Side-chain preferences of a nanobody designed against bacterial lysine decarboxylase 2

A tryptophan on a short helix was the most distinctive residue of the site, offering a broad indole ring along with an NH group able to donate a hydrogen bond. The target was the constitutive lysine decarboxylase 2 of bacteria, possibly represented here by a single domain, and the binder was a nanobody (VHH) of 117 residues. The structures were predicted, and every effect on binding reflects how a model judged the interface rather than any measurement.

Target sequence: MIRQHQLPQLMLSAFDVLPEMKMTPHHAWQRQIKGEVETIELENLVGRISANMILPYPPGVPLLMPGEMITEESRAVLDFLLMLCSIGRHYPGFETDIHGAKRDEDGVYRVRVLKNDERLAR

Starting nanobody sequence: QVQLQESGGGLVEAGGSLRLSCLGSGLTSSLLAEGWFRQAPGKEREFVASIDTLFGSTNYADSVKGRFTISRDNAKNTVYLQMSSLKPEDTAVYYCAGMDYDGDNVWGQGTQVTVSS

Predicted structure:
């Protein structure tokens, strides 16, 4: 069956280490519905569990599913996203549309992550 | 923009069955997942069942596993919740929901399910 060899799978194979699945997308959605989310700057994503799919367009390949976490080992995924944001900042009109991330009025891209109350309650 | 509309709610005796339908309209191809939530009076809205659009995988709350089945008819743009072995504690307003690729939620208006003992 070839269904699982879609564009997202091929693009993800270009990274040495992929994000870690901490929970299923279903469970992440349940947390999001309960309001157990917070918005952070994209650059601070390492170690946080994404509440949303993060999908740059083009090419329309999901880099992060809800419930996945970028680690130090998979940091290249974040670096790629940050590179896309930098291009949009320096070349107005050539911005990549990143589903799951929003460019705010200050030009900073922000994403929604699951609250990590127990581990980050410092 | 996506709109969701539930139907199929009503009054049913304990042990009975109902099928809820959620008809989607608009850009339903923008949904990553669809599902059912419910809210009983005085309680918080709780998860019931979900189905993702990429793989068709399903998930159920423990309280409904084995009794409820979620399914999707792509041709009709409709998600179903088949409920069987209904209990009085299943009484609630049932909401259809979807999450789009941007992580925003879409909700239906809700349909009342009342299970009498």
């Amino acid at each position: 069956m070839i269904r699982q060899h879609q564009l997202p799978q091929l693009m993800l194979s270009a990274f040495d280490v992929l994000p870690e699945m901490k929970m299923t997308p279903h469970h992440a959605w349940q947390r999001q519905i309960k309001g157990e989310v917070e918005t952070i700057e994209l650059e601070n994503l390492v170690g946080r569990i994404s509440a949303n799919m993060i999908l740059p367009y083009p090419p329309g390949v999901p880099l992060l599913m809800p419930g996945e976490m970028i680690t130090e080992e998979s940091r290249a995924v974040l670096d790629f996203l940050l590179m896309l944001c930098s291009i949009g900042r320096h070349y107005p009109g050539f911005e990549t549309d990143i589903h799951g991330a929003k460019r705010d009025e200050d030009g900073v891209y922000r994403v929604r992550v699951l609250k990590n109350d127990e581990r980050l309650a410092r | 923009q996506v709109q969701l509309q539930e139907s199929g709610g009503g009054l049913v005796e304990a042990g009975g069955s109902l099928r809820l339908s959620c008809l989607g309209s608009g850009l339903t191809s923008s949904l990553l997942a669809e599902g059912w939530f419910r809210q009983a009076p005085g309680k918080e809205r709780e998860f019931v069942a979900s189905i993702d659009t990429l793989f068709g995988s399903t998930n159920y709350a423990d309280s409904v596993k084995g009794r409820f089945t979620i399914s999707r008819d792509n041709a009709k743009n409709t998600v179903y919740l088949q409920m069987s072995s209904l209990k009085p504690e299943d009484t609630a307003v049932y909401y259809c929901a979807g999450m789009d690729y941007d992580g925003d939620n879409v909700w239906g208006q809700g349909t009342q399910v009342t299970v009498s003992s």

Residues were numbered sequentially along each chain, without an antibody numbering scheme. In the starting model, the target's tryptophan, Trp29, was surrounded by the nanobody's Ala33, Phe37, Ser50, Ala97 and Met99 and hydrogen bonded to its Asn105. CDR2 met the target's His26, while CDR3 reached its Gln32, Met53, His99 and Arg112. Each variant carried one mutation in the nanobody and was compared with the parent sequence, meaning the best design up to that point.

Mutating Ser50 to Tyr in CDR2 increased predicted affinity greatly. The serine had hydrogen bonded to the target's His26 and touched Trp29, whereas the tyrosine gave up that bond and lay against both rings. Elsewhere in the nanobody, Phe47 gained contact with His26, Asn59 formed a hydrogen bond to it, and Tyr101 reached the target's His99. An aromatic ring probably filled the space beside the helix better than serine could. This variant became the parent sequence.

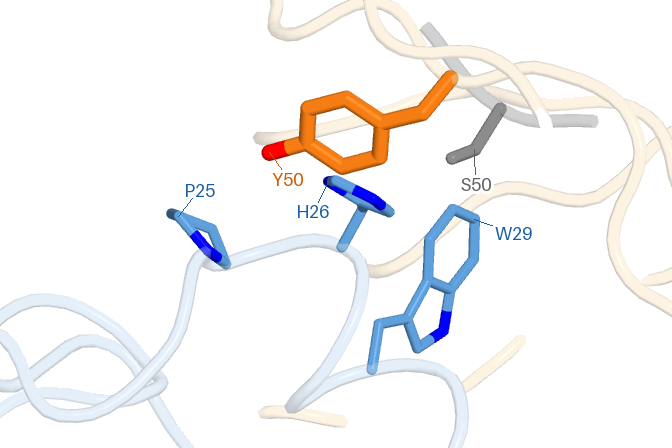
Ser50 to Tyr beside target residues Pro25, His26 and Trp29, with the old side chain in gray, the new one in orange and the target's residues in blue. In every panel, a dashed line is a polar contact in that particular model; the text follows the consensus of the predictions, so the two can differ.

The variant with Asn59 to Thr, also in CDR2, scored below the parent sequence. Threonine still touched the target's His26 but did not hydrogen bond to it as asparagine had. Its shorter reach apparently cost a polar contact and supplied nothing in exchange.

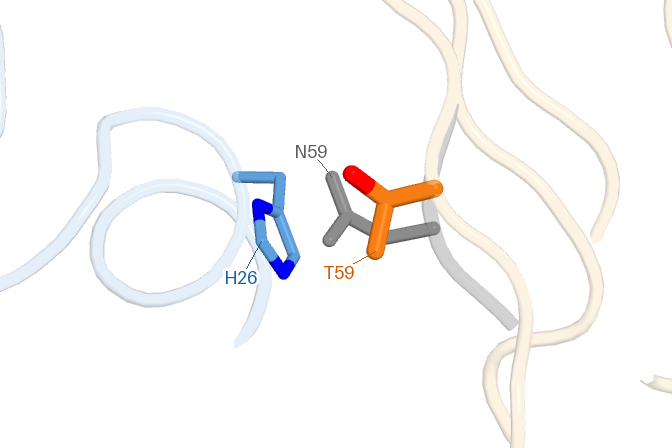
Asn59 to Thr beside the target's His26.

For Glu34 to Pro in CDR1, the predicted effect was strongly negative. The glutamate had only grazed the target's Trp29, yet with proline the nanobody could not be placed reliably. Proline lacks a backbone NH and restricts the chain, so it may have distorted the segment that presents the neighbouring Ala33 to the tryptophan.

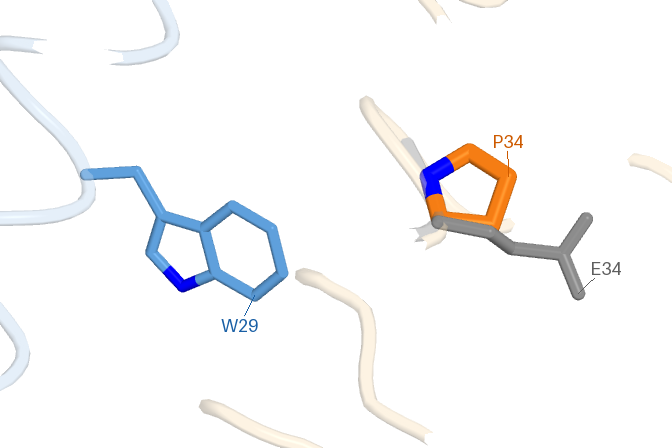
Glu34 to Pro near the target's Trp29.

Changing Leu54 to Val in CDR2 decreased predicted affinity. Leucine had rested against Met53, in a loop of the target, and the shorter valine scarcely reached it. Both are hydrophobic, which suggested that length mattered for this contact.

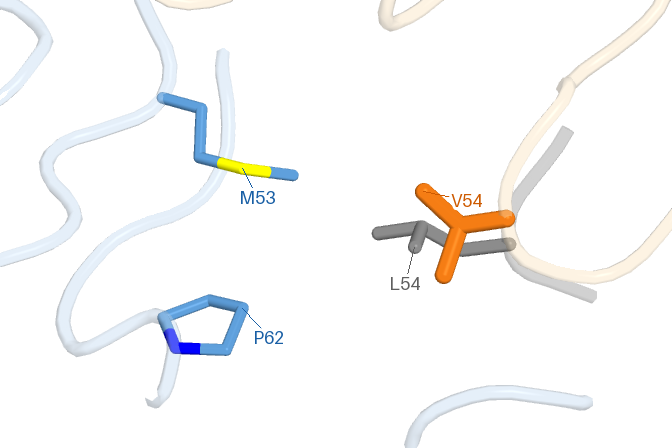
Leu54 to Val with the target's Met53 and Pro62.

Tyr50 to Phe had a negative predicted effect. Phenylalanine kept the contacts with the target's His26 and Trp29 and added one with Pro25, so lost packing did not explain the result. The tyrosine hydroxyl may have suited the polar surroundings, although it made no modelled hydrogen bond to the target.

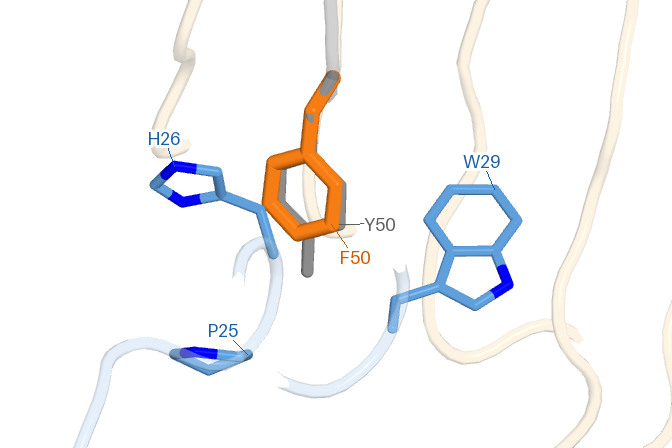
Tyr50 to Phe with the target's Pro25, His26 and Trp29.

With Tyr50 to Arg, predicted affinity decreased sharply. Where tyrosine had lain against the target's His26 and Trp29, arginine yielded no dependable model of the complex. It can stack on aromatic rings in other settings, but its length and positive charge were perhaps hard to accommodate here.

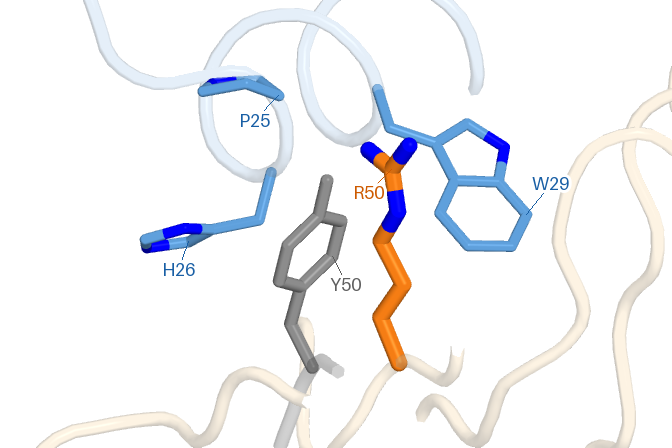
Tyr50 to Arg with the target's Pro25, His26 and Trp29.

Replacing Gly35 with His, at the end of CDR1, gave a variant that scored far below the parent sequence. The glycine had been in marginal contact with the target's Trp29, and the variant's binding position was uncertain. An imidazole here plausibly occupied space needed by the indole.

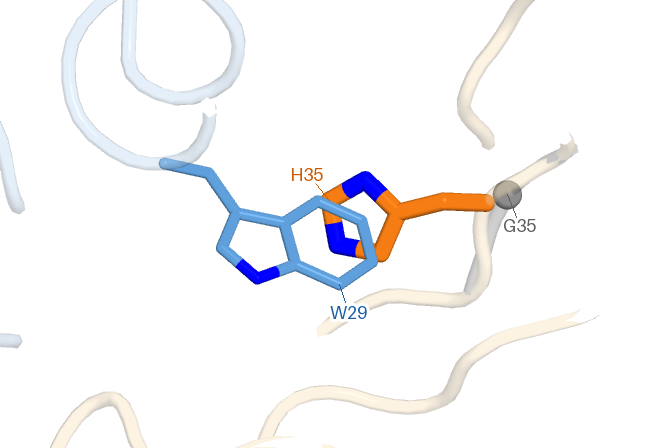
Gly35 to His near the target's Trp29, with the variant laid onto the earlier design's pose.

Tyr101 to Phe in CDR3 left predicted affinity essentially unchanged. Tyrosine had touched the target's Met53, Leu55 and His99, while phenylalanine retained only His99. The hydroxyl and the additional contacts therefore seemed to contribute little. With no gain from the mutation, tyrosine was kept.

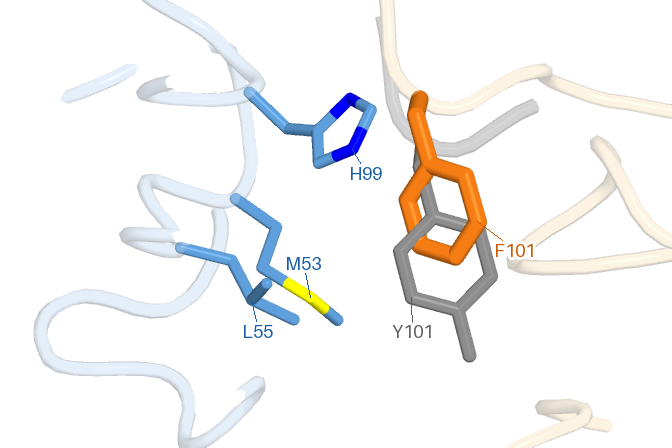
Tyr101 to Phe with the target's Met53, Leu55 and His99.

The predicted effect of Glu34 to Val was positive. Valine brushed the target's Trp29 as lightly as glutamate had, so the contacts offered no explanation. This position usually faces the core of a nanobody, where a hydrophobic residue that favors strands could steady the fold better than either a charge or a proline. Val34 joined Tyr50 in the parent sequence.

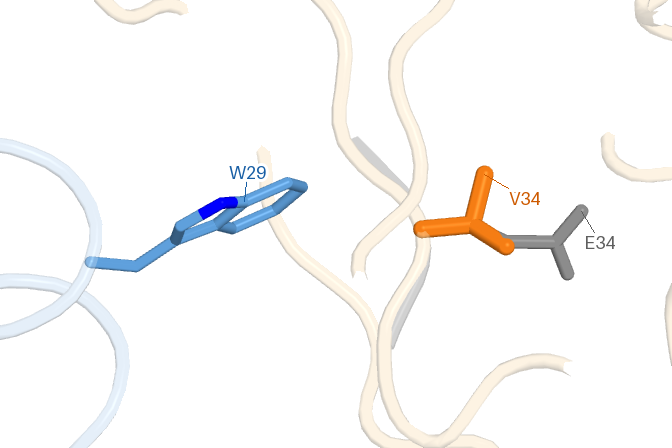
Glu34 to Val near the target's Trp29.

Mutation of Met99 to Glu in CDR3 caused a large decrease in predicted affinity. Methionine had covered part of the target's Trp29, whereas glutamate contacted Asn52 instead and hydrogen bonded to it. The nanobody's Tyr101 also lost touch with Met53 and Leu55, and its Asp102 lost a hydrogen bond to the target's His99. New contacts from the nanobody's Leu32, Phe55 and Asn105 did not compensate, which suggested that nonpolar cover of the indole was worth more.

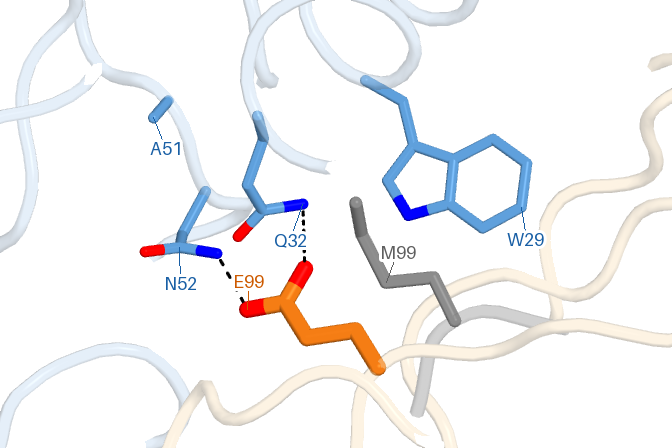
Met99 to Glu with the target's Trp29, Gln32, Ala51 and Asn52.

Tyr50 to Glu scored below the parent sequence. Glutamate still touched the target's His26 and Trp29 and added a hydrogen bond to His26, while the nanobody's Leu32 and Asp102 gained contacts with Pro66 and the backbone of Gly100, respectively. However, Asn59 lost its own bond to His26, and Phe37 and Ala97 came away from Trp29. The enclosure of the tryptophan appeared to have loosened.

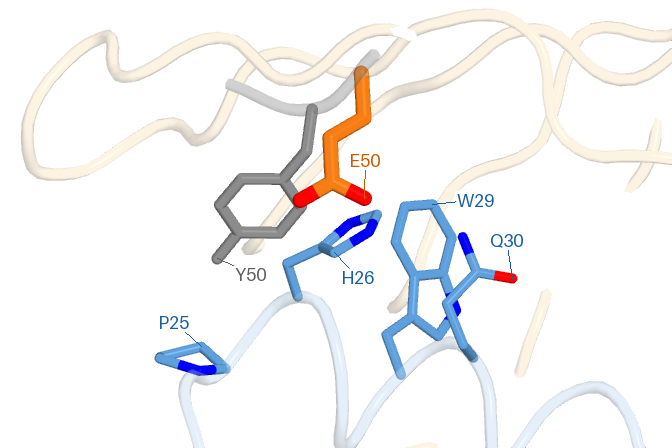
Tyr50 to Glu with the target's Pro25, His26, Trp29 and Gln30.

Reverting Tyr50 to Ser, now alongside Val34, had a strongly negative predicted effect. Serine touched the target's Trp29 but not His26, and the nanobody's Asn59 again lost its hydrogen bond to that histidine. A new backbone bond from Asp102 to the target's Asn52 did not offset this. The result supported the idea that position 50 needed enough bulk to lie against both rings.

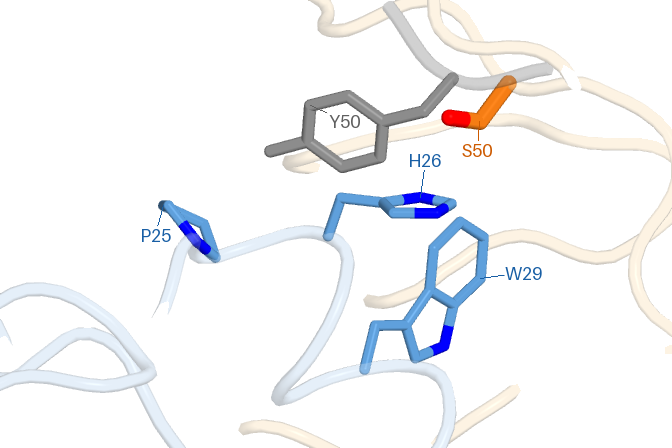
Tyr50 to Ser with the target's Pro25, His26 and Trp29.

Predicted affinity decreased steeply when Gly98 in CDR3 was mutated to Thr. Neither residue made more than glancing contact with the target's Trp29, but the surroundings shifted. The nanobody's Ala33 left Trp29 and its Tyr101 left Met53 and Leu55, while Tyr50 and Leu54 gained contacts with the target's Pro25 and Pro62, respectively. A branched side chain at the base of CDR3 may have changed how the loops sat on the site.

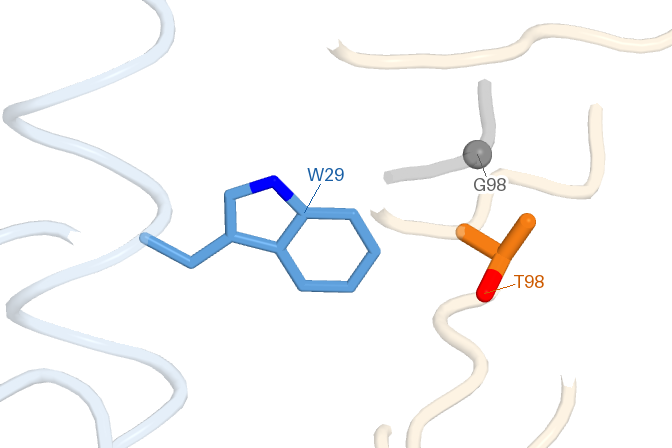
Gly98 to Thr near the target's Trp29.

Gly35 to Tyr also produced a large decrease in predicted affinity. Glycine's light contact with the target's Trp29 gave way to a complex that could not be modelled with confidence. As with histidine, the ring probably found no room beside the indole.

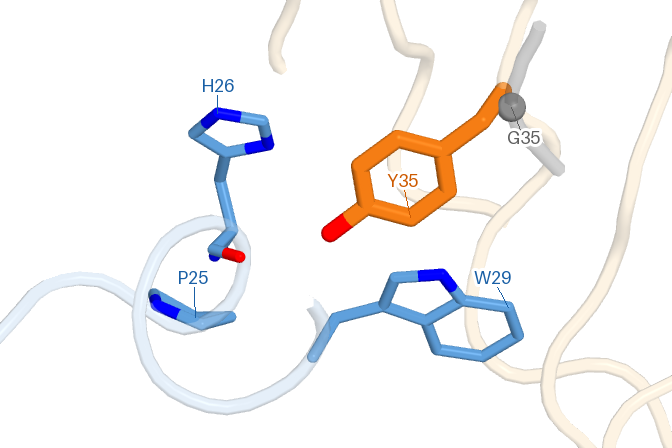
Gly35 to Tyr with the target's Pro25, His26 and Trp29.

The variant carrying Ala33 to Glu in CDR1 scored far below the parent sequence. Glutamate touched the target's Trp29, as alanine had, but the nanobody's Asn59 lost both its hydrogen bond and its packing with His26. A larger, charged group against the indole was likely costly to bury and may have displaced the adjacent CDR2.

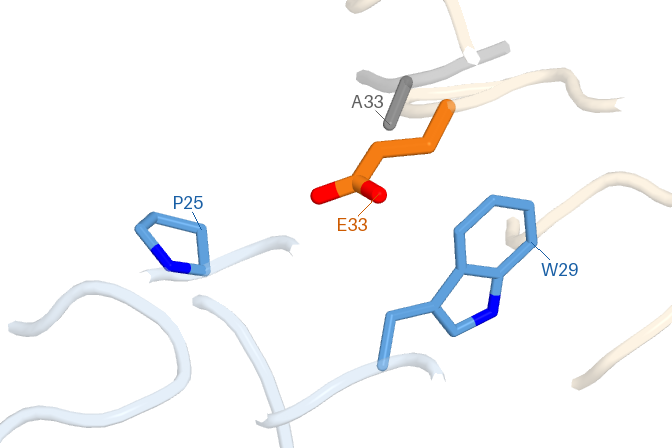
Ala33 to Glu with the target's Pro25 and Trp29.

For Asp102 to Lys in CDR3, the predicted effect was large and negative. Aspartate had hydrogen bonded to His99 on a strand of the target, and with lysine no trustworthy arrangement emerged. The mutation replaced a short hydrogen bond acceptor with a long, positively charged donor, presumably a poor partner for that histidine.

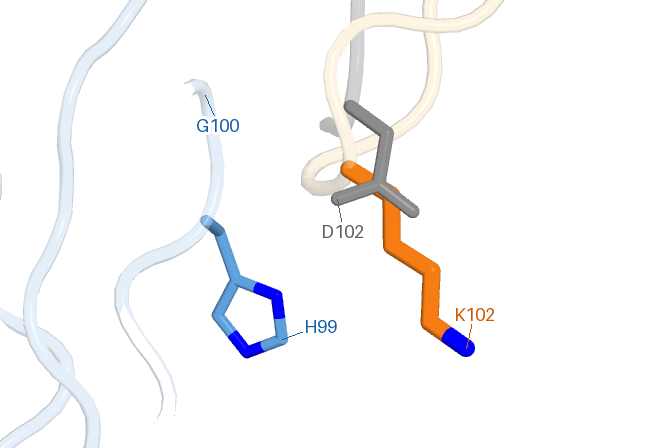
Asp102 to Lys with the target's His99 and Gly100.

Asn59 to Tyr scored about level with the parent sequence. Tyrosine gave up the hydrogen bond to the target's His26 but spread across Thr24, Pro25 and His26. This broader packing seemed to repay the lost bond, as the small threonine had not. Asparagine remained in place.

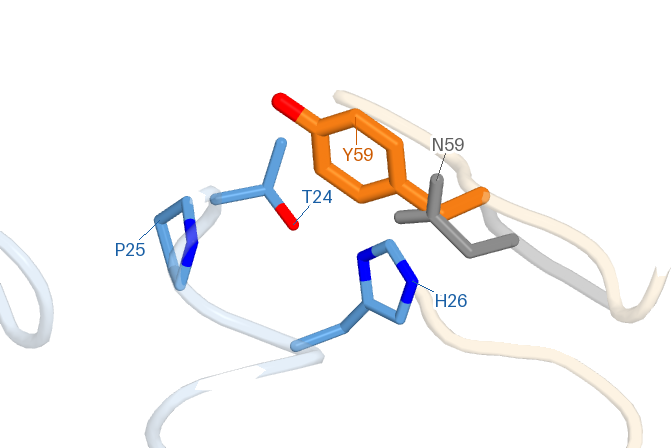
Asn59 to Tyr with the target's Thr24, Pro25 and His26.

Changing Gly103 to His in CDR3 decreased predicted affinity substantially. The glycine backbone had hydrogen bonded to the target's Gln32 and Arg112, whereas the variant had no well-defined placement. Such a close approach may have required the absence of a side chain, or a backbone conformation that glycine adopts most easily.

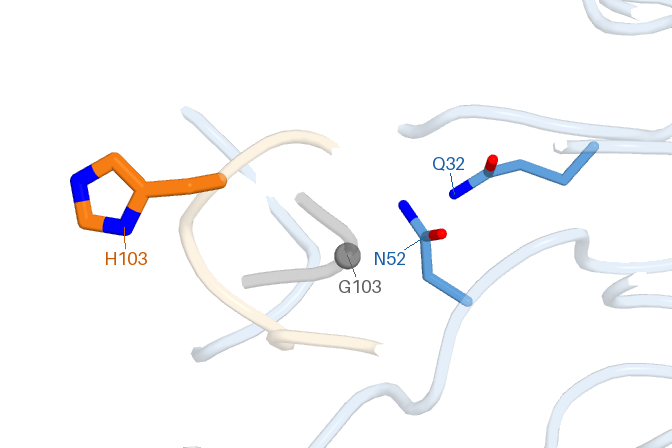
Gly103 to His with the target's Gln32 and Asn52, with the variant laid onto the earlier design's pose.

Gly35 to Leu had a strongly negative predicted effect. The slight contact between glycine and the target's Trp29 was again replaced by an unreliable model. Since an aliphatic side chain fared like histidine and tyrosine, size was the likely obstacle, although small replacements were not tested.

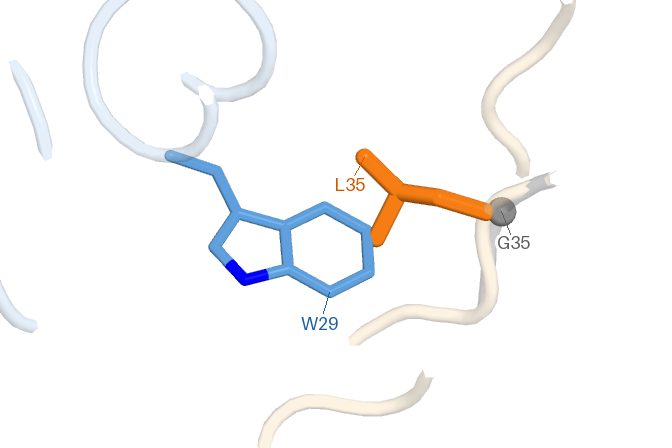
Gly35 to Leu near the target's Trp29, with the variant laid onto the earlier design's pose.

The best design overall combined Ser50 to Tyr with Glu34 to Val. It scored far above the starting nanobody, and its predicted interface was of moderate confidence.

Final nanobody sequence: QVQLQESGGGLVEAGGSLRLSCLGSGLTSSLLAVGWFRQAPGKEREFVAYIDTLFGSTNYADSVKGRFTISRDNAKNTVYLQMSSLKPEDTAVYYCAGMDYDGDNVWGQGTQVTVSS

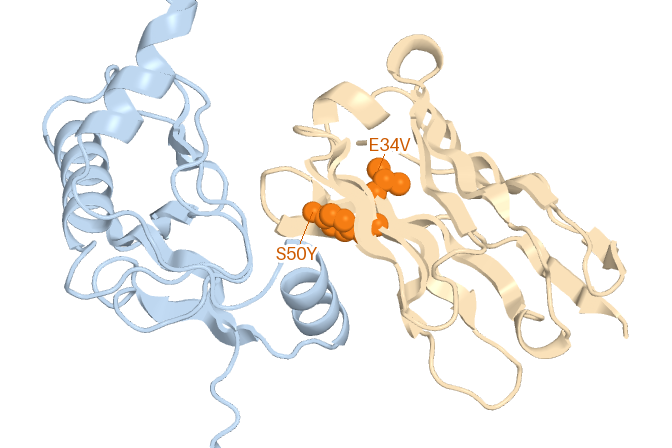
The whole final complex, with the target in pale blue, the nanobody in pale orange and the side chains that differ from the start as orange spheres.

Taken together, the predictions favored a close, largely nonpolar enclosure of the target's Trp29, with its neighbour His26 engaged as well. In the nanobody, this meant tyrosine at position 50 against both rings, small Ala33 and hydrophobic Met99 against the indole, and glycine at 35 and 98. Valine was preferred at 34, probably for structural reasons. Framework residues Phe37, Phe47 and Trp107 and CDR3 residues Ala97 and Asn105 also met the target helix, but were never varied.

Around this centre, the predictions favored either a hydrogen bonding asparagine or a broad tyrosine at 59 for the target's His26, and leucine over valine at 54 for its Met53. They favored Asp102 facing the target's His99 and Gly103 against its Gln32 and Arg112, while either tyrosine or phenylalanine served at 101. The changes to avoid, by the same predictions, were charged residues at 33, 50 and 99, small residues such as serine at 50 or threonine at 59, lysine at 102, proline at 34, and added bulk at any of the three glycines.